# Designing a nanobody against alpha-1,2-fucosyltransferase

The target is alpha-1,2-fucosyltransferase from Chryseobacterium manosquense.

Target sequence: MTQNKTVINIRRGDFYKENSCTPSSFDQVSYIKKVKNIYPELFYYPIEIVSDDIDWCINNFQFLDSVCFREKSSPVEDFIAICTAKNLIISNSTFSYWGGYVCKYLSKENIIIAPNFGSTLYHNHIAVQLHPEWSIVDVINK

Starting nanobody, numbered sequentially rather than by an antibody scheme: QVQLQESGGGLVQAGGSLRLSCAASGNVSSIERIGWYRQAPGKEREFVAAIYRSGSTGYADSVKGRFTISRDNAKNTVYLQMNSLKPEDTAVYYCASNNQDYWGQGTQVTVSS

Computed backbone of the complex, before any changes:
């Protein structure tokens, strides 16, 4: 059931469009570089990038070795790829969080890295959204 | 706050073995991952091995098959069993928690030929 690879889920949506002024965004390239620096062991697996904007990922993640960009994939296929990852690095989106919950449910040995985003103002909301067994990386808000 | 203390270093001949310990204290419930790193004189610190709360592990290629990382949750201690040691394994070994926010002070491993 679990595939022996690292899946990086990049969710761009409306938060990263040029005209977006939402405070809910952060620098996803810097985030992935920070994860690689802290958790290099996760990048010793074959890497697959799953995203709603694969062209952006191709242009921005060339610093990763041995990367497969998942092209021409439906949202259901993307969700399955995320849920069956051995190692999963998620984005700050509901799609990503549900992928992380299912992935960890499928095996306690699966490793989930999540951004500590939106940690600021909401009483206990971040603790509720972030699974206690995930590894958290602080990110810089935009 | 988390405090980490390494121990178990020493002098050993090539081919020998050592077991390092990383004892954690303080807010140990916040520790999801312990990583071992090493730094030889004149070199940058490099990753060696990591272990997660779940028991999942990872190793640098240079130590795979020779080093084994393990954890004793009752003692809040992570072990690095180092076998078939080589002179190039000579370094100060450090453990670090989670996001590398907390580091131990290091333990010297010296492997003579």
């Amino acid at each position: 059931m679990t595939q022996n690879k690292t899946v990086i889920n990049i969710r761009r949506g409306d938060f990263y469009k040029e005209n977006s002024c939402t405070p809910s965004s952060f620098d996803q390239v810097s985030y992935i570089k920070k994860v690689k620096n802290i958790y290099p062991e996760l990048f010793y697996y074959p890497i697959e990038i799953v995203s709603d904007d694969i062209d952006w990922c191709i242009n921005n993640f060339q610093f990763l070795d041995s990367v497969c960009f998942r092209e021409k994939s439906s949202p259901v296929e993307d969700f399955i790829a995320i849920c069956t990852a051995k190692n999963l690095i998620i984005s700050n989106s509901t799609f990503s969080y549900w992928g992380g919950y299912v992935c960890k449910y499928l095996s306690k040995e699966n490793i989930i890295i999540a951004p500590n985003f939106g940690s600021t103002l909401y009483h206990n909301h971040i603790a509720v959204q972030l699974h206690p067994e995930w590894s958290i990386v602080d990110v810089i808000n935009k | 706050q988390v405090q980490l203390q390494e121990s178990g270093g020493g002098l050993v001949q090539a081919g020998g073995s050592l077991r390092l310990s990383c004892a954690a204290s303080g807010n140990v419930s916040s520790i999801e991952r312990i990583g071992w790193y090493r730094q030889a004189p004149g070199k940058e610190r490099e990753f060696v091995a990591a272990i997660y709360r779940s028991g999942s592990t990872g190793y640098a290629d240079s130590v795979k098959g020779r080093f084994t990382i393990s954890r004793d949750n009752a003692k809040n201690t992570v072990y690095l069993q180092m076998n078939s040691l080589k002179p190039e394994d000579t370094a100060v070994y450090y453990c670090a928690s989670n996001n590398q926010d907390y580091w131990g002070q290091g333990t010297q491993v010296t492997v003579s030929s």

All structures and binding outcomes here are computed predictions, not measurements.

## The binder's CDR loops

Q: What is the call on N99L: keep, cut or indifferent?

A: Indifferent; predicted binding is flat, so the starting design remains the baseline. In the binder's CDR3, N99 rests against target I38, whereas leucine finds no lasting partner. Binder S56 also loses its hydrogen bond to the target's E109 backbone, so neither contact seems essential.

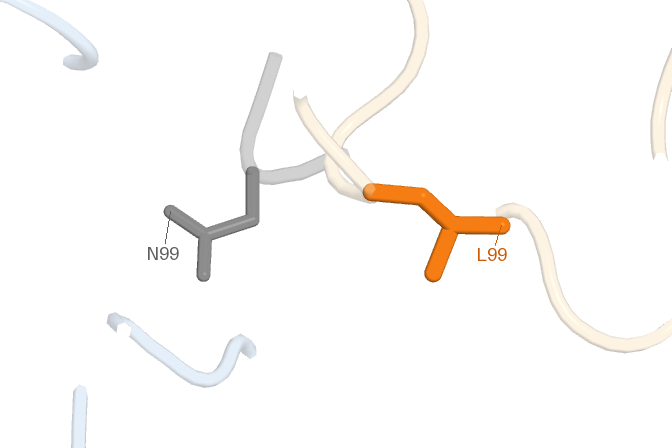
N99L, with the old binder laid onto the new pose: old side chain gray, new one orange, and no target residue (blue elsewhere) near enough to draw. The close-ups each come from a single predicted structure, whose polar contacts are dashed; the description keeps to bonds found in a majority of the models.

Q: Does Y52L/Y59L affect how the binder binds the target?

A: It seems to: predicted binding weakens sharply, and the candidate has no reliable pose. In the baseline's CDR2, Y52 hydrogen-bonds to target E41 and lies against target I111, while Y59 only grazes target Y44. Leucine cannot make that hydrogen bond, which makes Y52L the likelier cause, though neither mutation is tested alone.

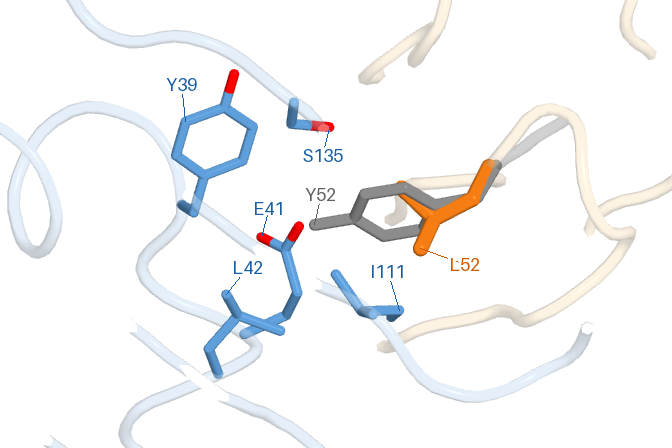
Y52L, laid onto the earlier pose, with target Y39, E41 and I111.

Q: Does V28T/E32N show enhanced affinity over the baseline?

A: Yes, predicted affinity is enhanced, and this becomes the baseline. In CDR1, binder E32 simply lies against target E133. N32 keeps that contact and adds hydrogen bonds to the target backbone at P132 and W134. A neutral amide can donate such bonds and plausibly suits an acidic neighbor better. Binder position 28 makes no stable contact either way, but its contribution cannot be separated.

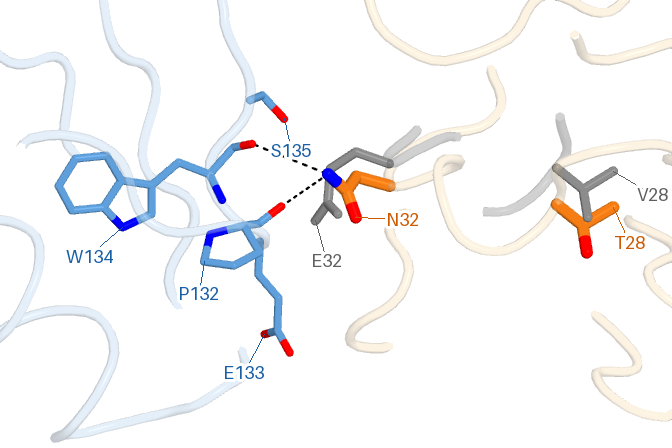
V28T/E32N, with target P132, E133, W134 and S135.

## Around target I38, Y39 and E41

Q: Assume R33M is introduced. Is binding predicted to drop?

A: Yes, it is predicted to drop steeply, leaving no convincing bound arrangement. Binder R33, in CDR1, forms a salt bridge with target E41, hydrogen-bonds to the target's I38 backbone and leans on target Y39. Methionine is long but offers neither charge nor a side-chain donor, so those polar interactions appear central.

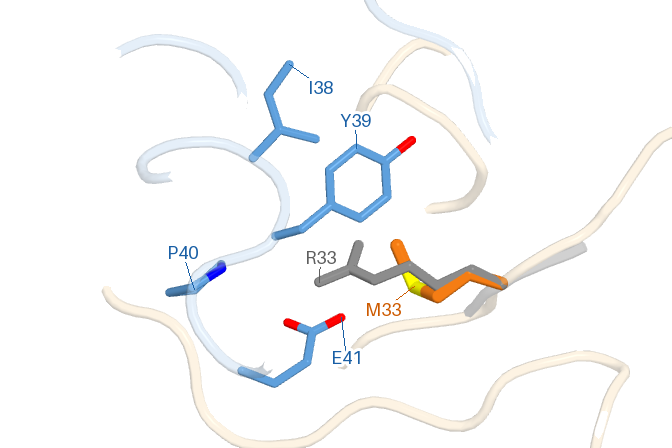
R33M, laid onto the earlier pose, with target I38, Y39, P40 and E41.

Q: Is S29F/Y52F a stronger binder than the baseline?

A: No, it is predicted to be far weaker, and its placement is uncertain. Phenylalanine keeps the ring of binder Y52 but lacks the hydroxyl that can bond to target E41, again suggesting that a donor matters here. However, S29F adds bulk at a CDR1 position that had no lasting target contact, and could disturb that loop.

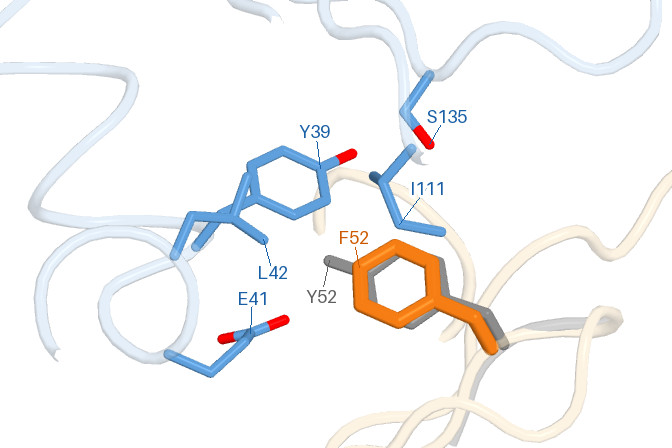
Y52F, with target Y39, E41, L42 and I111.

Q: Keep, cut or indifferent: where does A50K/N98V fall?

A: Cut; modelled binding worsens greatly, with no dependable pose. In the baseline, A50 in CDR2 just brushes target E41, and N98 in CDR3 skims target I38 and Y39. Such light contacts do not explain the loss. Lysine might crowd the binder residues already engaging E41, or valine might reshape CDR3.

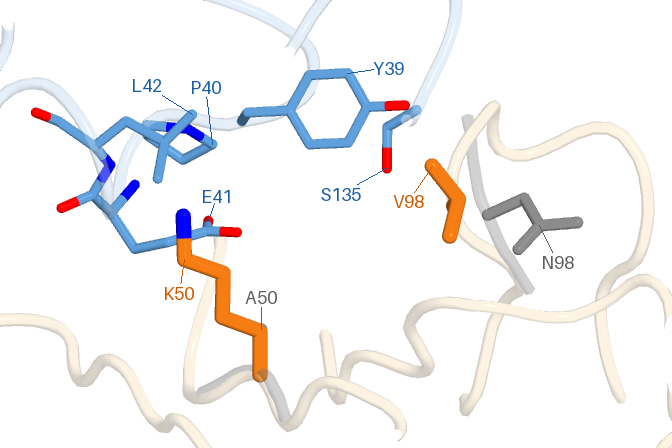
A50K/N98V, laid onto the earlier pose, with target Y39, P40 and E41.

Q: Does G58V/N98I make a difference to binding?

A: It seems to: predicted binding is much weaker. In CDR2, valine presses against target E41, which glycine hardly reaches. Binder position 98 trades faint contact with target I38 and Y39 for faint contact with I136. Binder D101 gains a salt bridge to target K34, while binder S56 loses its bond to the target backbone. This suggests an unfavorable shift in the interface, for which either mutation could be responsible.

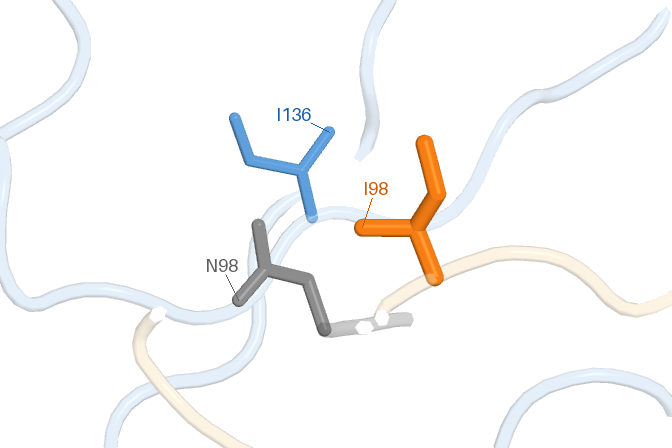
N98I, with the old binder laid onto the new pose, beside target I136.

Q: Does G58M show enhanced affinity over the baseline?

A: No, predicted affinity is comparable, and the mutation is not retained. Methionine reaches target E41, L42 and Y45. Binder F47 gains contact with target Y44, and binder N99 bonds to the target's D138 backbone, but binder S56 lets go of target E109. Extra contact evidently need not bring a net gain. Tolerance of methionine casts suspicion on N98I in the previous candidate, although branched valine may fit differently.

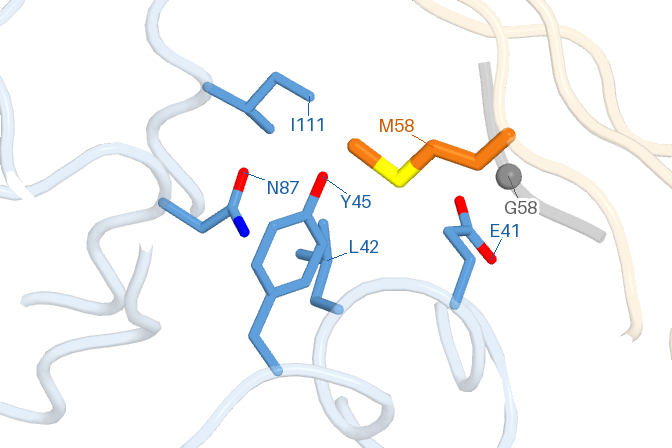
G58M, with target E41, L42 and Y45.

## The target loops around E133 and E109

Q: Suppose N32K is introduced. Is binding predicted to drop?

A: No, it is predicted to stay level, and N32 stays. Lysine preserves the bond to the target's P132 backbone and the contact with E133, but loses the bond to W134. Binder F47 gains contact with target Y44. No salt bridge to E133 appears, which may be why the positive charge brings no advantage.

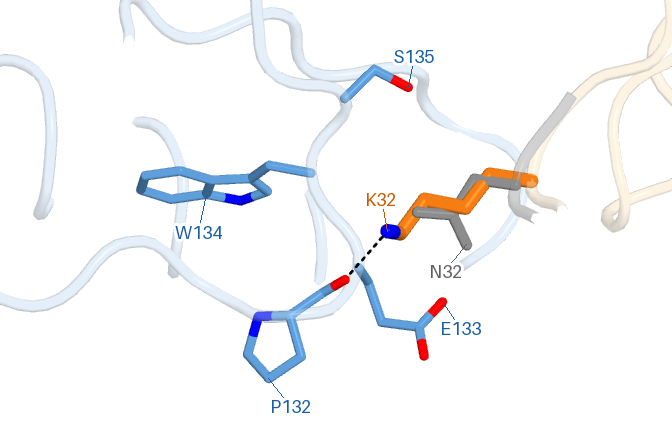
N32K, with target P132, E133 and W134.

Q: Is S56R a stronger binder than the baseline?

A: Yes, it is predicted to be stronger, and it joins V28T/E32N in the baseline. Serine at this CDR2 position bonds only to the target's E109 backbone. Arginine keeps that bond, adds others to target Y45, N87 and the K86 backbone, and lies along K86, E109 and I111. Its reach and donor-rich tip apparently outweigh repulsion from the nearby positive charge of K86.

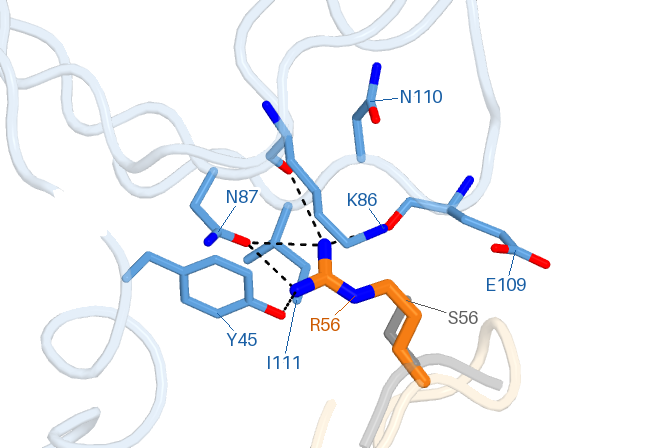
S56R, with target Y45, K86, N87, E109 and I111.

Q: What is the call on N32Q: keep, cut or indifferent?

A: Indifferent; computed binding is flat, and the baseline stands. Here binder N32 bonds to the target's W134 backbone, while the longer glutamine bonds to that of P132; both touch target E133. Binder N99 gains contact with target V137, and binder D101 approaches the similarly negative target D138. Position 32 seems to accept several hydrogen-bond donors.

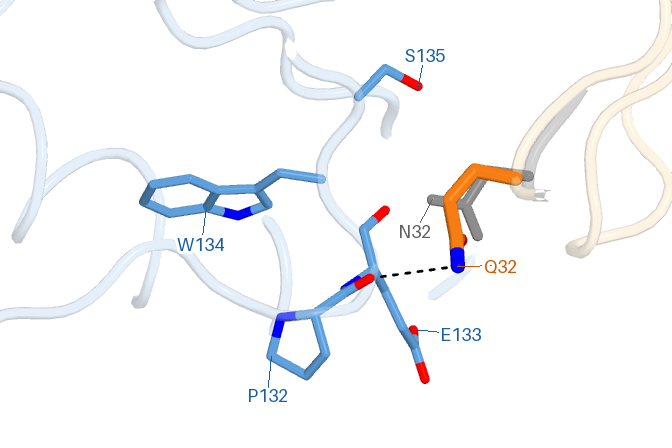
N32Q, with target P132, E133 and W134.

## CDR2 and the surface around target I111

Q: Does Y52W/Q100N affect how the binder binds?

A: It seems to: predicted binding improves, and both mutations enter the baseline. Tryptophan preserves the hydrogen bond to target E41 and the contact with I111, and its larger ring now meets target Y39 and S135. In CDR3, the shorter N100 only grazes target I38, where Q100 sat snugly. Binder N32 loses its contacts with target E133 and W134. Broader packing with a retained donor plausibly explains the gain, but neither mutation is isolated.

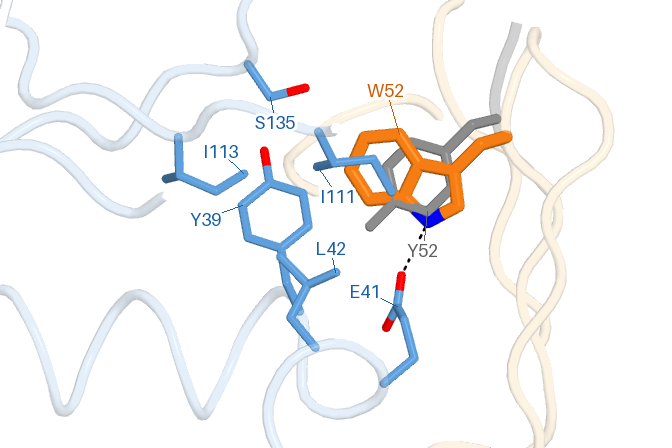
Y52W, with target Y39, E41, I111 and S135.

Q: Does R56G/N98K show enhanced affinity over the baseline?

A: No, predicted affinity is greatly diminished. Glycine gives up the whole arginine network around target Y45, K86, N87 and E109, and binder K98 loses asparagine's slight contact with target Y39. Binder N32 regains its bond to the target's W134 backbone, and binder N99 engages target I38 and Y39, without compensating. The missing network is a likely cause, though N98K may contribute.

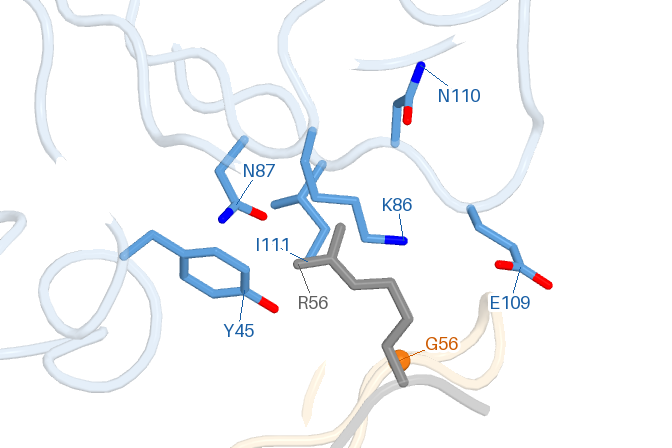
R56G, with target Y45, K86, N87 and E109.

Q: Assume R56W/N98F is introduced. Is binding predicted to drop?

A: Yes, the predicted drop is large. Binder W56 spreads over target E41, L42, Y45, K86, N87 and I111, but makes none of arginine's hydrogen bonds. Binder F98 loses the light touch on target Y39. Elsewhere, binder W52 reaches target I113 and binder S54 bonds to the target's E109 backbone. Packing may be a poor substitute for polar bonds at position 56, although N98F clouds that reading.

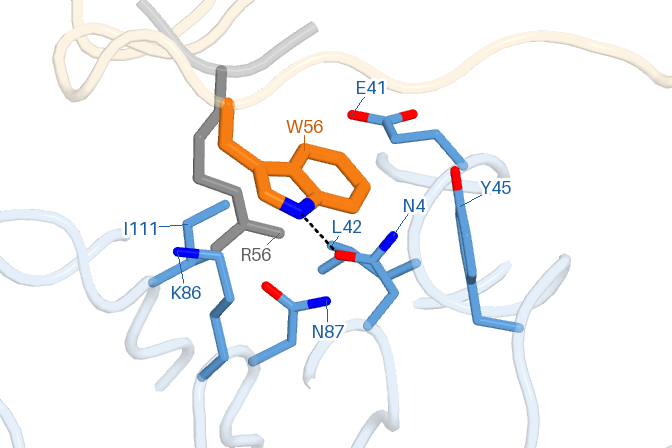
R56W, with target E41, L42, Y45, K86, N87 and I111.

Q: Is R33K/R56H a stronger binder than the baseline?

A: No, it is predicted to be far weaker and cannot be placed reliably. Lysine keeps the charge of binder R33 but lacks the broad guanidinium group suited to engaging both target E41 and the I38 backbone. Histidine is shorter than arginine and probably cannot span the site between target Y45 and E109. Either change could account for the loss.

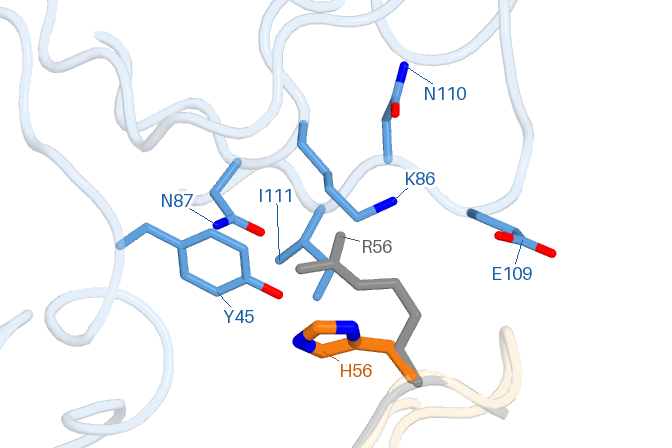
R56H, laid onto the earlier pose, with target Y45, K86, N87 and E109.

## The whole interface

The best design carries V28T/E32N/Y52W/S56R/Q100N. It is predicted to bind far better than the start, with a confidently modelled interface.

Final sequence: QVQLQESGGGLVQAGGSLRLSCAASGNTSSINRIGWYRQAPGKEREFVAAIWRSGRTGYADSVKGRFTISRDNAKNTVYLQMNSLKPEDTAVYYCASNNNDYWGQGTQVTVSS

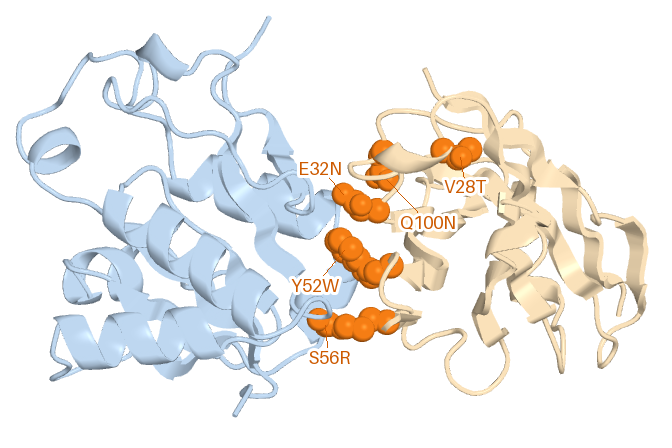
The final complex, with the target pale blue, the binder pale orange and side chains that differ from the start as orange spheres.

The predictions favor a binder built around positions 33, 52 and 56. Arginine at 33 pairs with target E41 and bonds to the I38 backbone. Position 52 appears to need an aromatic donor, with tryptophan bonding to the same E41 while covering target Y39, I111 and S135. Arginine at 56 ties together target Y45, N87 and the backbone of K86 and E109.

In support, binder framework residue F47 rests on target P40, E41 and Y44, and binder S54 touches target E109. Binder Y37 and N99 bond to the target backbone at I38 and I136, respectively. At binder position 32, asparagine, glutamine and lysine fare similarly, and the original glutamate may be less suitable.

The predictions argue against replacing either arginine or removing the donor at 52. Binder N98 also deserves caution: every candidate that changes it fares far worse, though always alongside another mutation. Added hydrophobic contact alone, as with methionine at 58, offers no assured gain in predicted binding.